# Reading a nanobody interface on a Clostridium DUF1540 protein

The surface covered in this study was a patch of loops, strands and a little helix on a DUF1540 domain-containing protein from Clostridium. The binder was a nanobody (VHH), which reached it with its three variable loops, CDR1 to CDR3, and part of its framework. All structures and outcomes came from computation, and none from experiment.

Target, possibly one domain of the full protein: MTKLKCDARSCAYNNDYYCCINSIQVGGKEATHKSSTCCDSFAEKTGTISNSNQTPNPHMEIACEATNCVYNEDYKCDASEVRISGDHAGKPRETECATFHYK

Starting nanobody: EVQLQASGGGFVQPGGSLRLSCAASGATLIGGKMGWFRQAPGKEREFVSAIFSSIFGIHYYADSVKGRFTISRDNSKNTVYLQMNSLRAEDTATYYCAWTEAGSDLYDPSYWGQGTQVTVSS

The two are predicted to dock like this:
């Protein structure tokens, strides 16, 4: 289980810098820099998807396609702490995994 | 070339169930999200549900269908299913299977299948 902090406050699942879903997918196949990664689970707040009745979950399962990251173990993140950045993001590509470290 | 074929629509009474299928062909769909949108007459197309091809089966539901619809994936058939239970008249719509590439907005799919009609009427 990984502690997750998320700066993307525009996401429907963000509550006080924590994520309210049990798992996320980090994109970035072939990424060599954190700017080529993203939280592919990001969903901008709209009337269709809301965060009602969900509690923040600071401990996450993180699926990750960024196999060049030192923390990637068979498409799963094994880092103890992950930070997602992307203040004011409107779509997944405008976020990034700030914890990414190239092998 | 990605091709998406939706099936399983039909006529059903309120409270009934239907299972929609979306078979993908033409490319290996690695990454991204496969899901369902719907459009009722006189309304805008709206998001219903989506599922990732990740190891955790991450999925999403619109608030209007939570608890009634279940999305699932059968990797051996490259097919996504939408089990629709407790159907109501407001679920009447053309349902579209769609694929959204990684990094793209969940609400702006890259490829669309042809629609399948679901009609809930007594």
């Amino acid at each position: 289980m990984t502690k997750l902090k998320c700066d993307a406050r525009s996401c429907a699942y963000n509550n006080d810098y924590y994520c309210c879903i049990n798992s996320i997918q980090v994109g970035g196949k072939e990424a060599t820099h954190k700017s080529s990664t993203c939280c592919d689970s990001f969903a901008e707040k709209t009337g269709t998807i809301s965060n009602s009745n969900q509690t923040p979950n600071p401990h996450m399962e993180i699926a990750c396609e960024a196999t060049n990251c030192v923390y990637n173990e068979d498409y799963k993140c094994d880092a103890s702490e992950v930070r997602i950045s992307g203040d004011h993001a409107g779509k997944p590509r405008e976020t990034e995994c700030a914890t990414f470290h190239y092998k | 070339e990605v091709q998406l074929q939706a099936s399983g629509g039909g006529f059903v009474q309120p409270g009934g169930s239907l299972r929609l299928s979306c078979a993908a062909s033409g490319a290996t769909l690695i990454g991204g999200k496969m899901g369902w949108f719907r459009q009722a007459p006189g309304k805008e197309r709206e998001f219903v549900s989506a599922i990732f091809s990740s190891i955790f089966g991450i999925h999403y539901y619109a608030d209007s269908v939570k608890g009634r619809f279940t999305i699932s994936r059968d990797n051996s058939k490259n097919t996504v299913y939408l089990q629709m239970n407790s159907l109501r008249a407001e679920d009447t719509a053309t349902y579209y299977c769609a694929w959204t590439e990684a990094g793209s907005d969940l609400y702006d799919p890259s490829y669309w299948g042809q629609g399948t009609q679901v009609t809930v009427s007594s």

Residues are numbered sequentially along each chain, without an antibody numbering scheme. Every edit was made to the binder, and each round was compared with the reference, the best design up to that point.

## Round 1: Lys33 to Pro

Lys33 in CDR1 formed a salt bridge with target Asp40 and a hydrogen bond to its backbone. Placing Pro here seemed, in the prediction, unfavorable to binding, and the edit was dropped. No reliable pose emerged. Proline has neither a positive charge nor a hydrogen to donate, which probably cost both interactions.

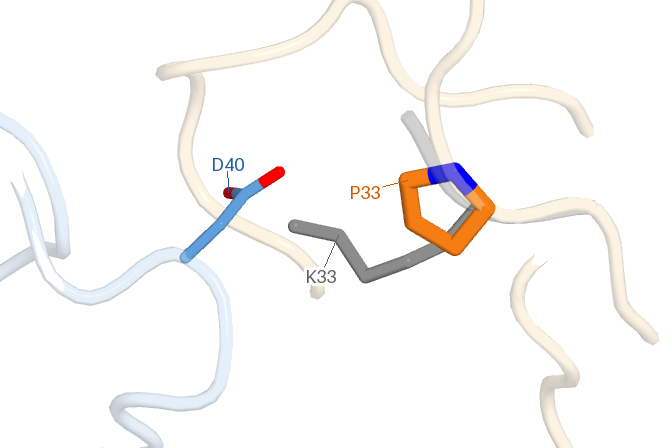
Lys33 to Pro, overlaid on the earlier pose near target Asp40, with the old side chain gray, the new one orange and the target blue. Dashes in these pictures mark polar contacts in a single prediction; the text goes by what most predictions agree on, which may be fewer bonds.

## Round 2: Leu106 to Tyr

Leu106 in CDR3 only grazed target Ile49. The edit to Tyr boosted predicted affinity and became the reference. Tyr106 hydrogen-bonded to target Tyr13 and packed against target Ser41, suggesting that a ring tipped with a hydroxyl suited this polar spot. The pose also shifted: binder Phe52 gained contact with target Ser41 and binder Ile55 with target Tyr75, while binder Phe47 and Phe56 lost some packing.

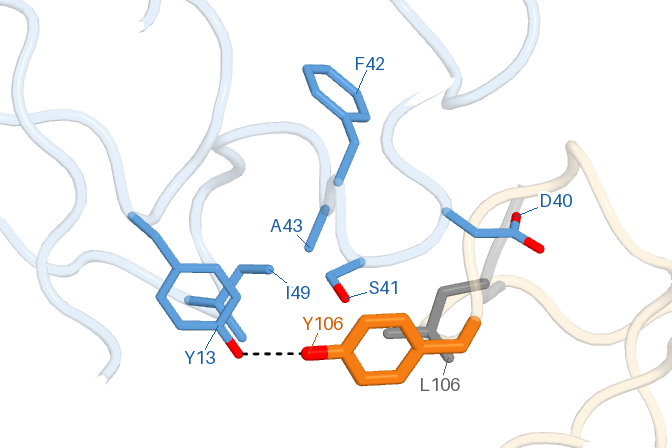
Leu106 to Tyr, with target Tyr13, Ser41 and Ile49.

## Round 3: Gly103 to Ile

Gly103 in CDR3 used its backbone to hydrogen-bond with target Asp40 and the backbone of target Arg93. For Ile, the computed verdict was strongly unfavorable, and Gly stayed. The variant could not be placed with confidence. A side chain may have crowded this close approach or restricted the loop's shape.

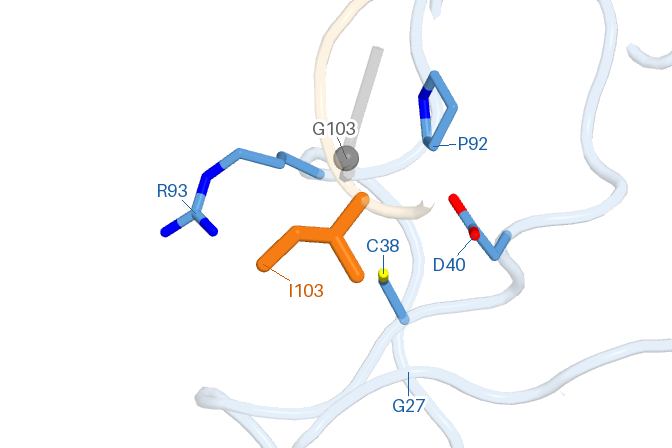
Gly103 to Ile, with target Cys38, Asp40 and Arg93.

## Round 4: Tyr106 to Val

This edit replaced the CDR3 residue that bonded to target Tyr13 and rested on target Ser41. Val hurt predicted binding and was discarded. The pose was uncertain, but a short side chain without a hydroxyl presumably could not supply tyrosine's contacts.

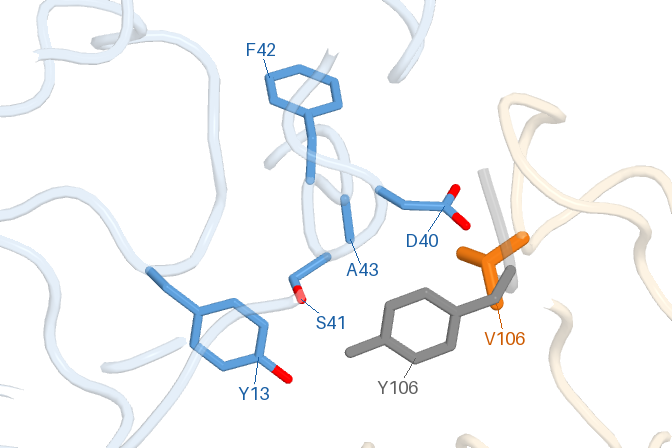
Tyr106 to Val, with target Tyr13 and Ser41.

## Round 5: Phe56 to Tyr

Phe56 in CDR2 lay against target Ala63, Tyr75 and Lys76. With Tyr in place, the target was predicted to be engaged better than by the reference, and the edit was kept. The ring still packed on target Tyr75 and Lys76, and a hydrogen bond appeared to the backbone of target Asp74. The added hydroxyl likely explained the gain.

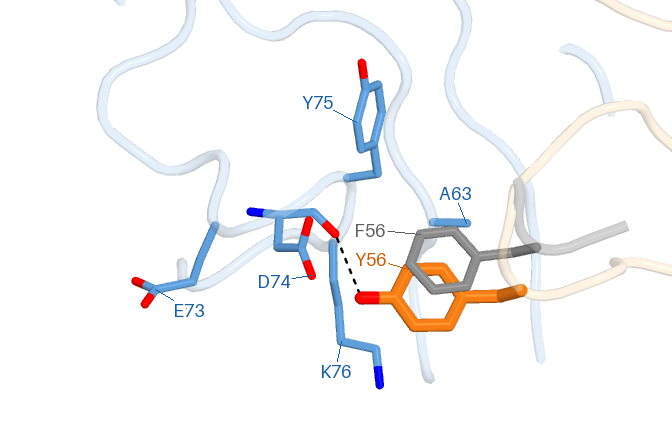
Phe56 to Tyr, with target Asp74, Tyr75 and Lys76.

## Round 6: Ala102 to Asp and Tyr107 to Trp

In CDR3, the backbone of Ala102 hydrogen-bonded to target Arg93, while Tyr107 packed against target Ala43 and Ile49. Were both edits adopted, the target was expected to be held far more weakly, so neither was kept. No dependable pose was found. The new charge or the larger ring could have been responsible.

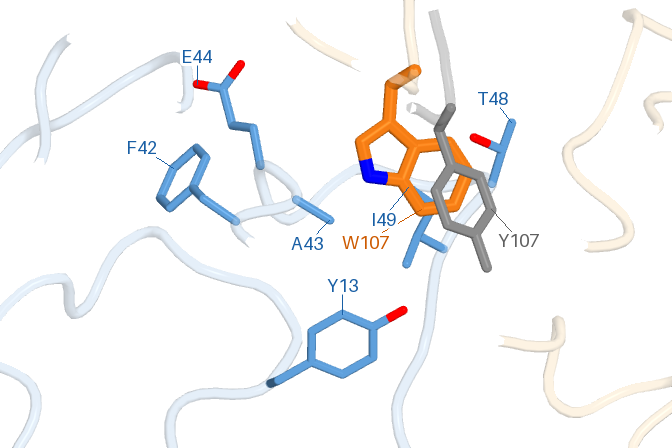
Tyr107 to Trp, with target Ala43 and Ile49.

## Round 7: Phe52 to Asn

Phe52 in CDR2 spanned target Gln25, Asp40 and Ser41. Asn appeared highly unfavorable to modelled binding and was rejected. It gave no convincing pose. Although these target residues are polar, a broad ring to lie across them seemed to matter more than a small polar partner.

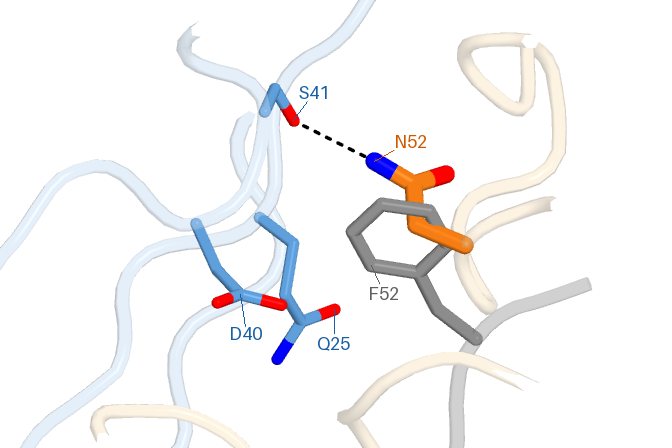
Phe52 to Asn, with target Gln25, Asp40 and Ser41.

## Round 8: Gly103 to Leu

Gly103 still made its backbone bonds to target Asp40 and Arg93. The edit to Leu severely compromised predicted affinity, and the reference stood. Again the pose was unresolved. Leucine branches farther from the backbone than isoleucine, so the difficulty probably went beyond the position of the branch.

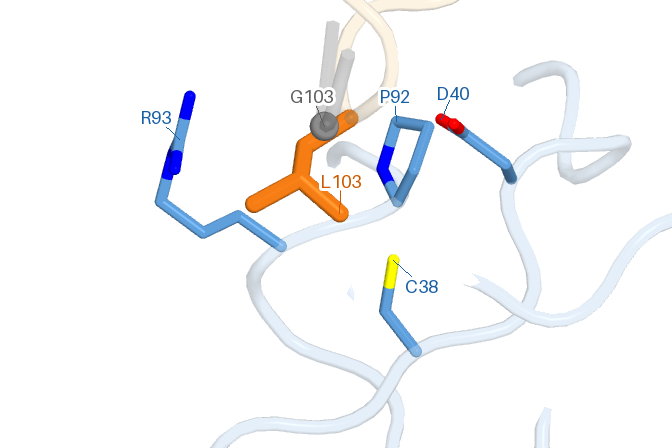
Gly103 to Leu, overlaid on the earlier pose beside target Asp40 and Arg93.

## Round 9: Glu101 to Trp and Asp105 to His

In CDR3, Glu101 by now only brushed target Arg93, while Asp105 packed on target Ala43 and hydrogen-bonded to the backbone of target Glu44. The computed verdict on the pair was strongly unfavorable, and both were dropped. Two acids had become bulkier rings, but with no trustworthy pose and no separate test, neither edit could be singled out.

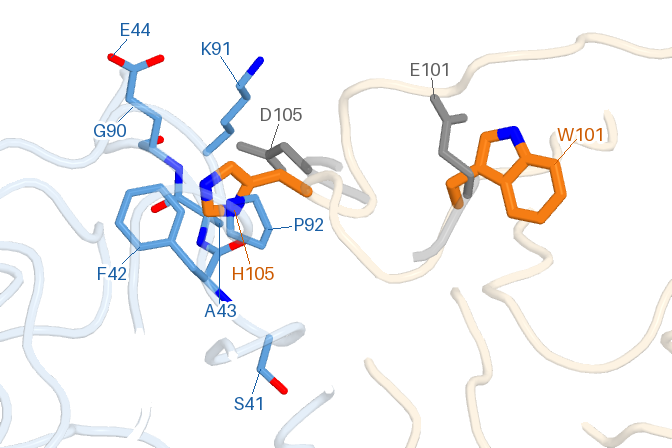
Glu101 to Trp and Asp105 to His, overlaid on the earlier pose near target Ala43, Glu44 and Pro92.

## Round 10: Ser54 to Gly and Ile58 to Thr

This pair lay in CDR2, where the backbone of Ser54 bonded to target Gln25 and Ile58 packed against target Ala63. Together the edits greatly hurt predicted binding and were set aside. The pose could not be established. Losing isoleucine's nonpolar bulk was a plausible cause, although this round could not separate the edits.

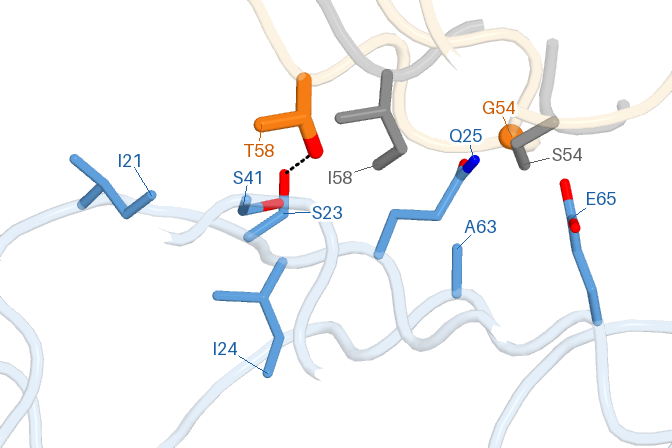
Ser54 to Gly and Ile58 to Thr, with target Gln25 and Ala63.

## Round 11: Ile55 to Val and Ser110 to Asp

Ile55 in CDR2 packed on target Tyr75, and Ser110 in CDR3 had no consistent target contact. With both edits in place, modelled engagement was better, and this design became the reference. Val55 kept its packing and gained a backbone hydrogen bond to target Glu65. Binder Ser54 now touched target Glu65, and binder Ile58 touched target Gln25. The smaller valine may have let CDR2 settle closer, but Asp110, though it made no steady contact, could also have contributed.

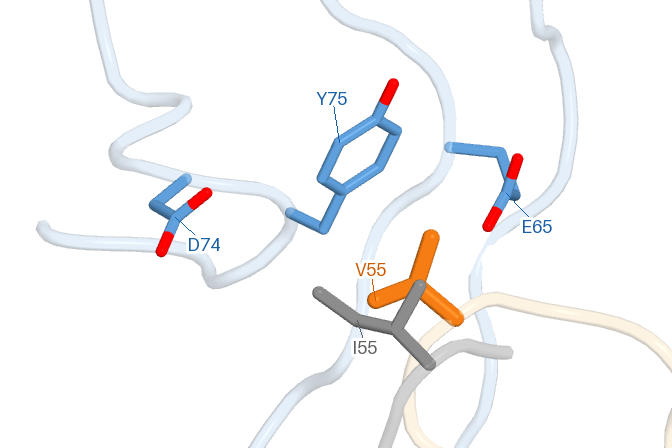
Ile55 to Val, with target Glu65 and Tyr75.

## Round 12: Gly103 to Glu

Gly103 remained bonded through its backbone to target Asp40 and Arg93. With Glu adopted, the target was expected to be held more weakly, so Gly was retained. Glu103 packed on target Gly27, Cys38 and Arg93, bonded to the backbone of target Gly28 and kept the Asp40 bond. However, the backbone bond to Arg93 disappeared, as did CDR2's contacts with target Glu65. Even a side chain that found partners apparently disturbed the wider fit.

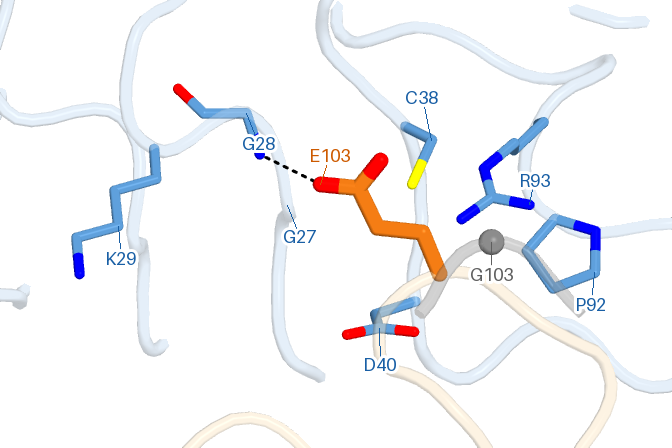
Gly103 to Glu, with target Gly27, Gly28, Cys38, Asp40 and Arg93.

## Round 13: Ala102 to Pro and Tyr106 to Trp

Ala102 now lightly touched target Asp40 and Arg93, while Tyr106 bonded to target Tyr13 and packed on target Ser41. These edits seemed unfavorable to predicted binding and were not kept. Pro102 only skimmed Asp40. Trp106 packed on target Ser41 and Ala43 and bonded to the backbone of target Phe42, but the Tyr13 bond and several CDR2 contacts were lost. Either the missing hydroxyl or a stiffer loop might have been the cause.

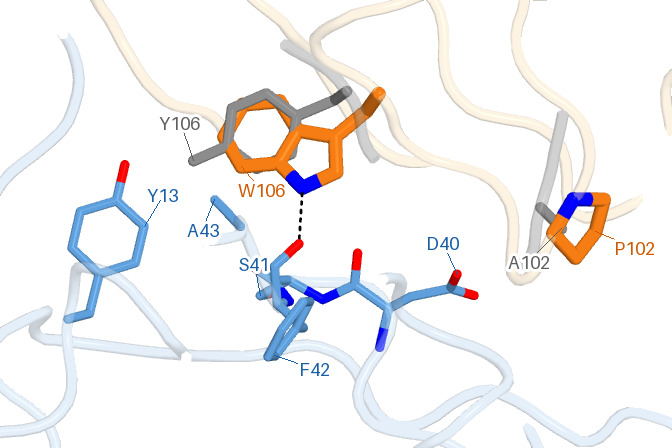
Ala102 to Pro and Tyr106 to Trp, with target Tyr13, Asp40, Ser41, Phe42 and Ala43.

## Round 14: Ser54 to Asn

Ser54 hydrogen-bonded to target Gln25 and packed on target Glu65. The edit to Asn sharply compromised computed affinity and was rejected. Asn54 still bonded to Gln25 and also packed against it, but binder Val55 lost its bond to Glu65, and binder Asp105 came close to the like charge of target Glu44. A larger residue here may have nudged the whole binder out of position.

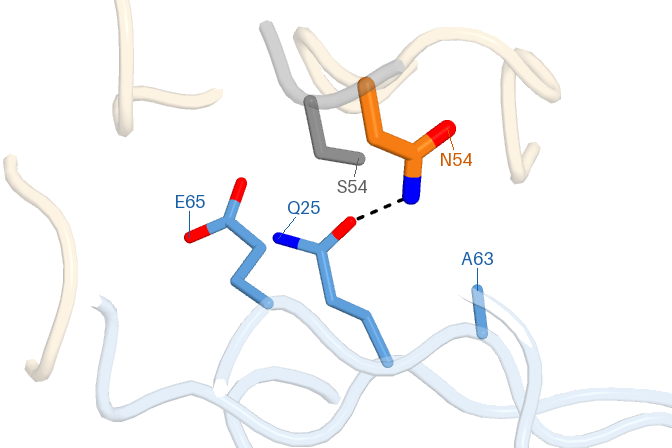
Ser54 to Asn, with target Gln25 and Glu65.

## Round 15: Asp105 to Glu

Asp105 rested on target Ala43 and bonded to the backbone of target Glu44. For Glu, the predicted verdict was unfavorable, and Asp stayed. Glu105 kept both contacts but also pressed against Glu44, bringing two negative charges together, while binder Phe52 lost contact with target Ser41. The extra length probably introduced repulsion.

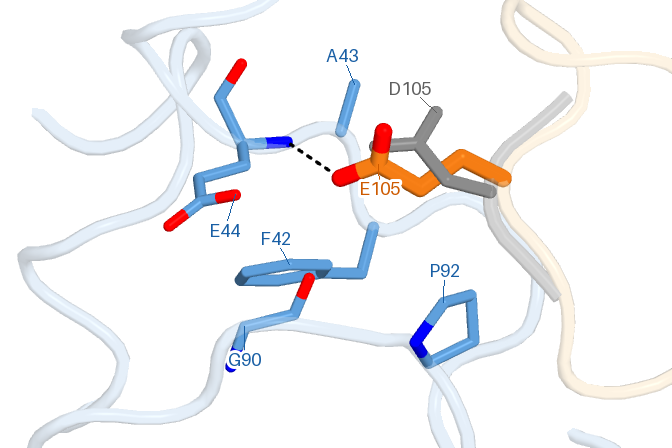
Asp105 to Glu, with target Ala43 and Glu44.

## Round 16: Phe52 to Val

The ring of Phe52 still covered target Gln25, Asp40 and Ser41. Val hurt modelled binding badly and was discarded. It reached only Gln25, binder Ser54 and Val55 lost their hydrogen bonds, and binder Asp105 approached target Glu44. Taken with the Asn result, this suggested that the position needed the ring's size, whether the smaller substitute was polar or not.

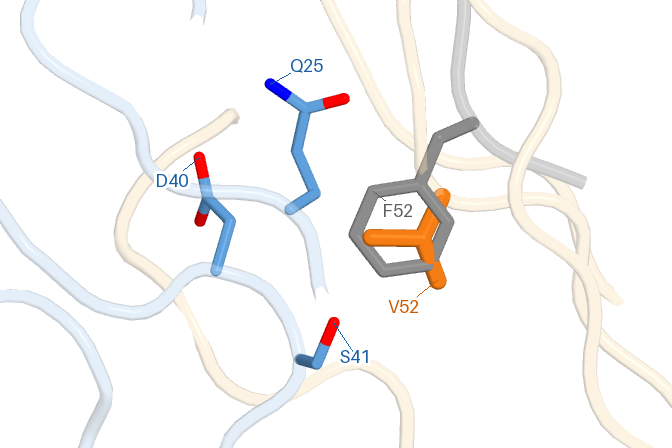
Phe52 to Val, with target Gln25, Asp40 and Ser41.

## Round 17: Tyr56 to Gly and Asp105 to Glu

Tyr56 packed on target Ala63, Tyr75 and Lys76 and bonded to the backbone of target Asp74. Asp105 contacted target Ala43 and Glu44. With both edits in place, predicted engagement was far worse, and the reference was unchanged. Gly56 made only glancing contact with Ala63, while Glu105 touched target Pro92 and again sat near the charge of Glu44. Since Glu105 alone had cost less, removing the ring likely added to the loss.

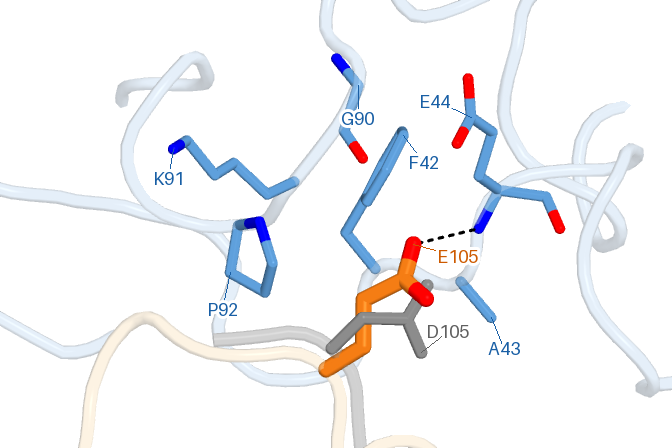
Asp105 to Glu, with target Ala43, Glu44 and Pro92.

## Round 18: Ser54 to Gly and Tyr107 to His

Ser54 contacted target Gln25 and Glu65, and Tyr107 packed on target Ala43 and Ile49. With these edits adopted, the target was expected to be held more tightly, and both were kept. Gly54 only brushed its former partners, and His107 packed on Ile49 alone. These reduced contacts did not explain the gain, and neither edit was tested by itself. The result did suggest that Gly54 was tolerable, casting more suspicion on Thr58 in round 10.

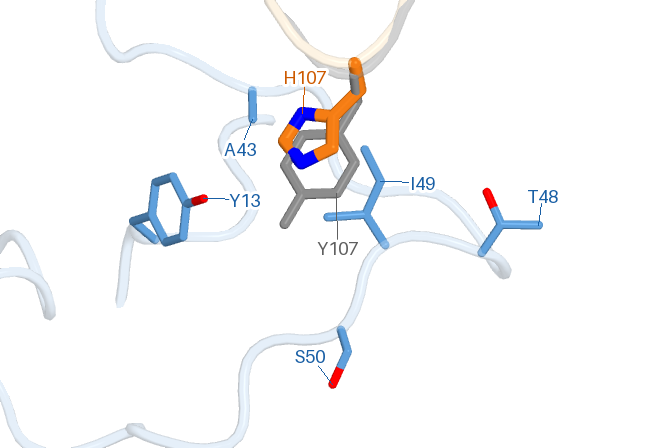
Tyr107 to His, with target Ala43 and Ile49.

## What this target wants

The design from round 18 was the best overall, carrying Ser54 to Gly, Ile55 to Val, Phe56 to Tyr, Leu106 to Tyr, Tyr107 to His and Ser110 to Asp. Its predicted binding was far better than the starting nanobody's, with moderate confidence in the modelled interface.

Final nanobody: EVQLQASGGGFVQPGGSLRLSCAASGATLIGGKMGWFRQAPGKEREFVSAIFSGVYGIHYYADSVKGRFTISRDNSKNTVYLQMNSLRAEDTATYYCAWTEAGSDYHDPDYWGQGTQVTVSS

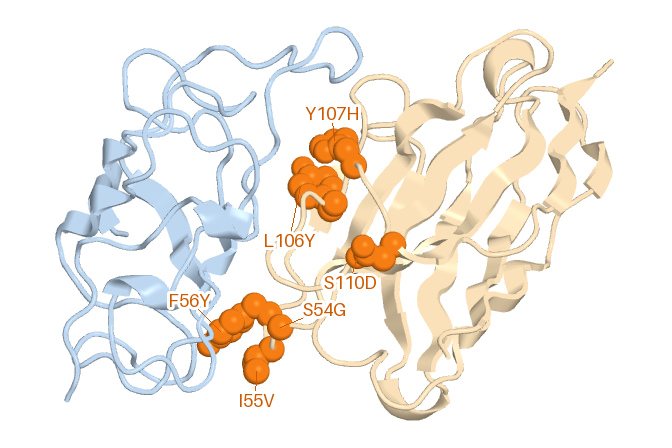
The final complex, with the target pale blue, the binder pale orange and the side chains that differ from the start as orange spheres.

The predictions favored a binder gathered around target Asp40 and Ser41, with a positive Lys33 for the salt bridge, a broad ring at 52, and Gly103 to let the backbone approach target Asp40 and Arg93. They favored tyrosine at binder positions 56 and 106, where it combined packing with hydrogen bonds to the backbone of target Asp74 and to target Tyr13, respectively. Binder Tyr60 and Asp63, never edited, added framework contacts.

With less certainty, because the evidence came largely from paired edits, they favored a small residue at binder position 54, nonpolar side chains at 55 and 58, and His107 against target Ile49. They weighed against proline at 33, shrinking the rings at 52, 56 or 106, enlarging 54, adding any of the tested side chains at 103, and lengthening Asp105 toward the negative charge of target Glu44.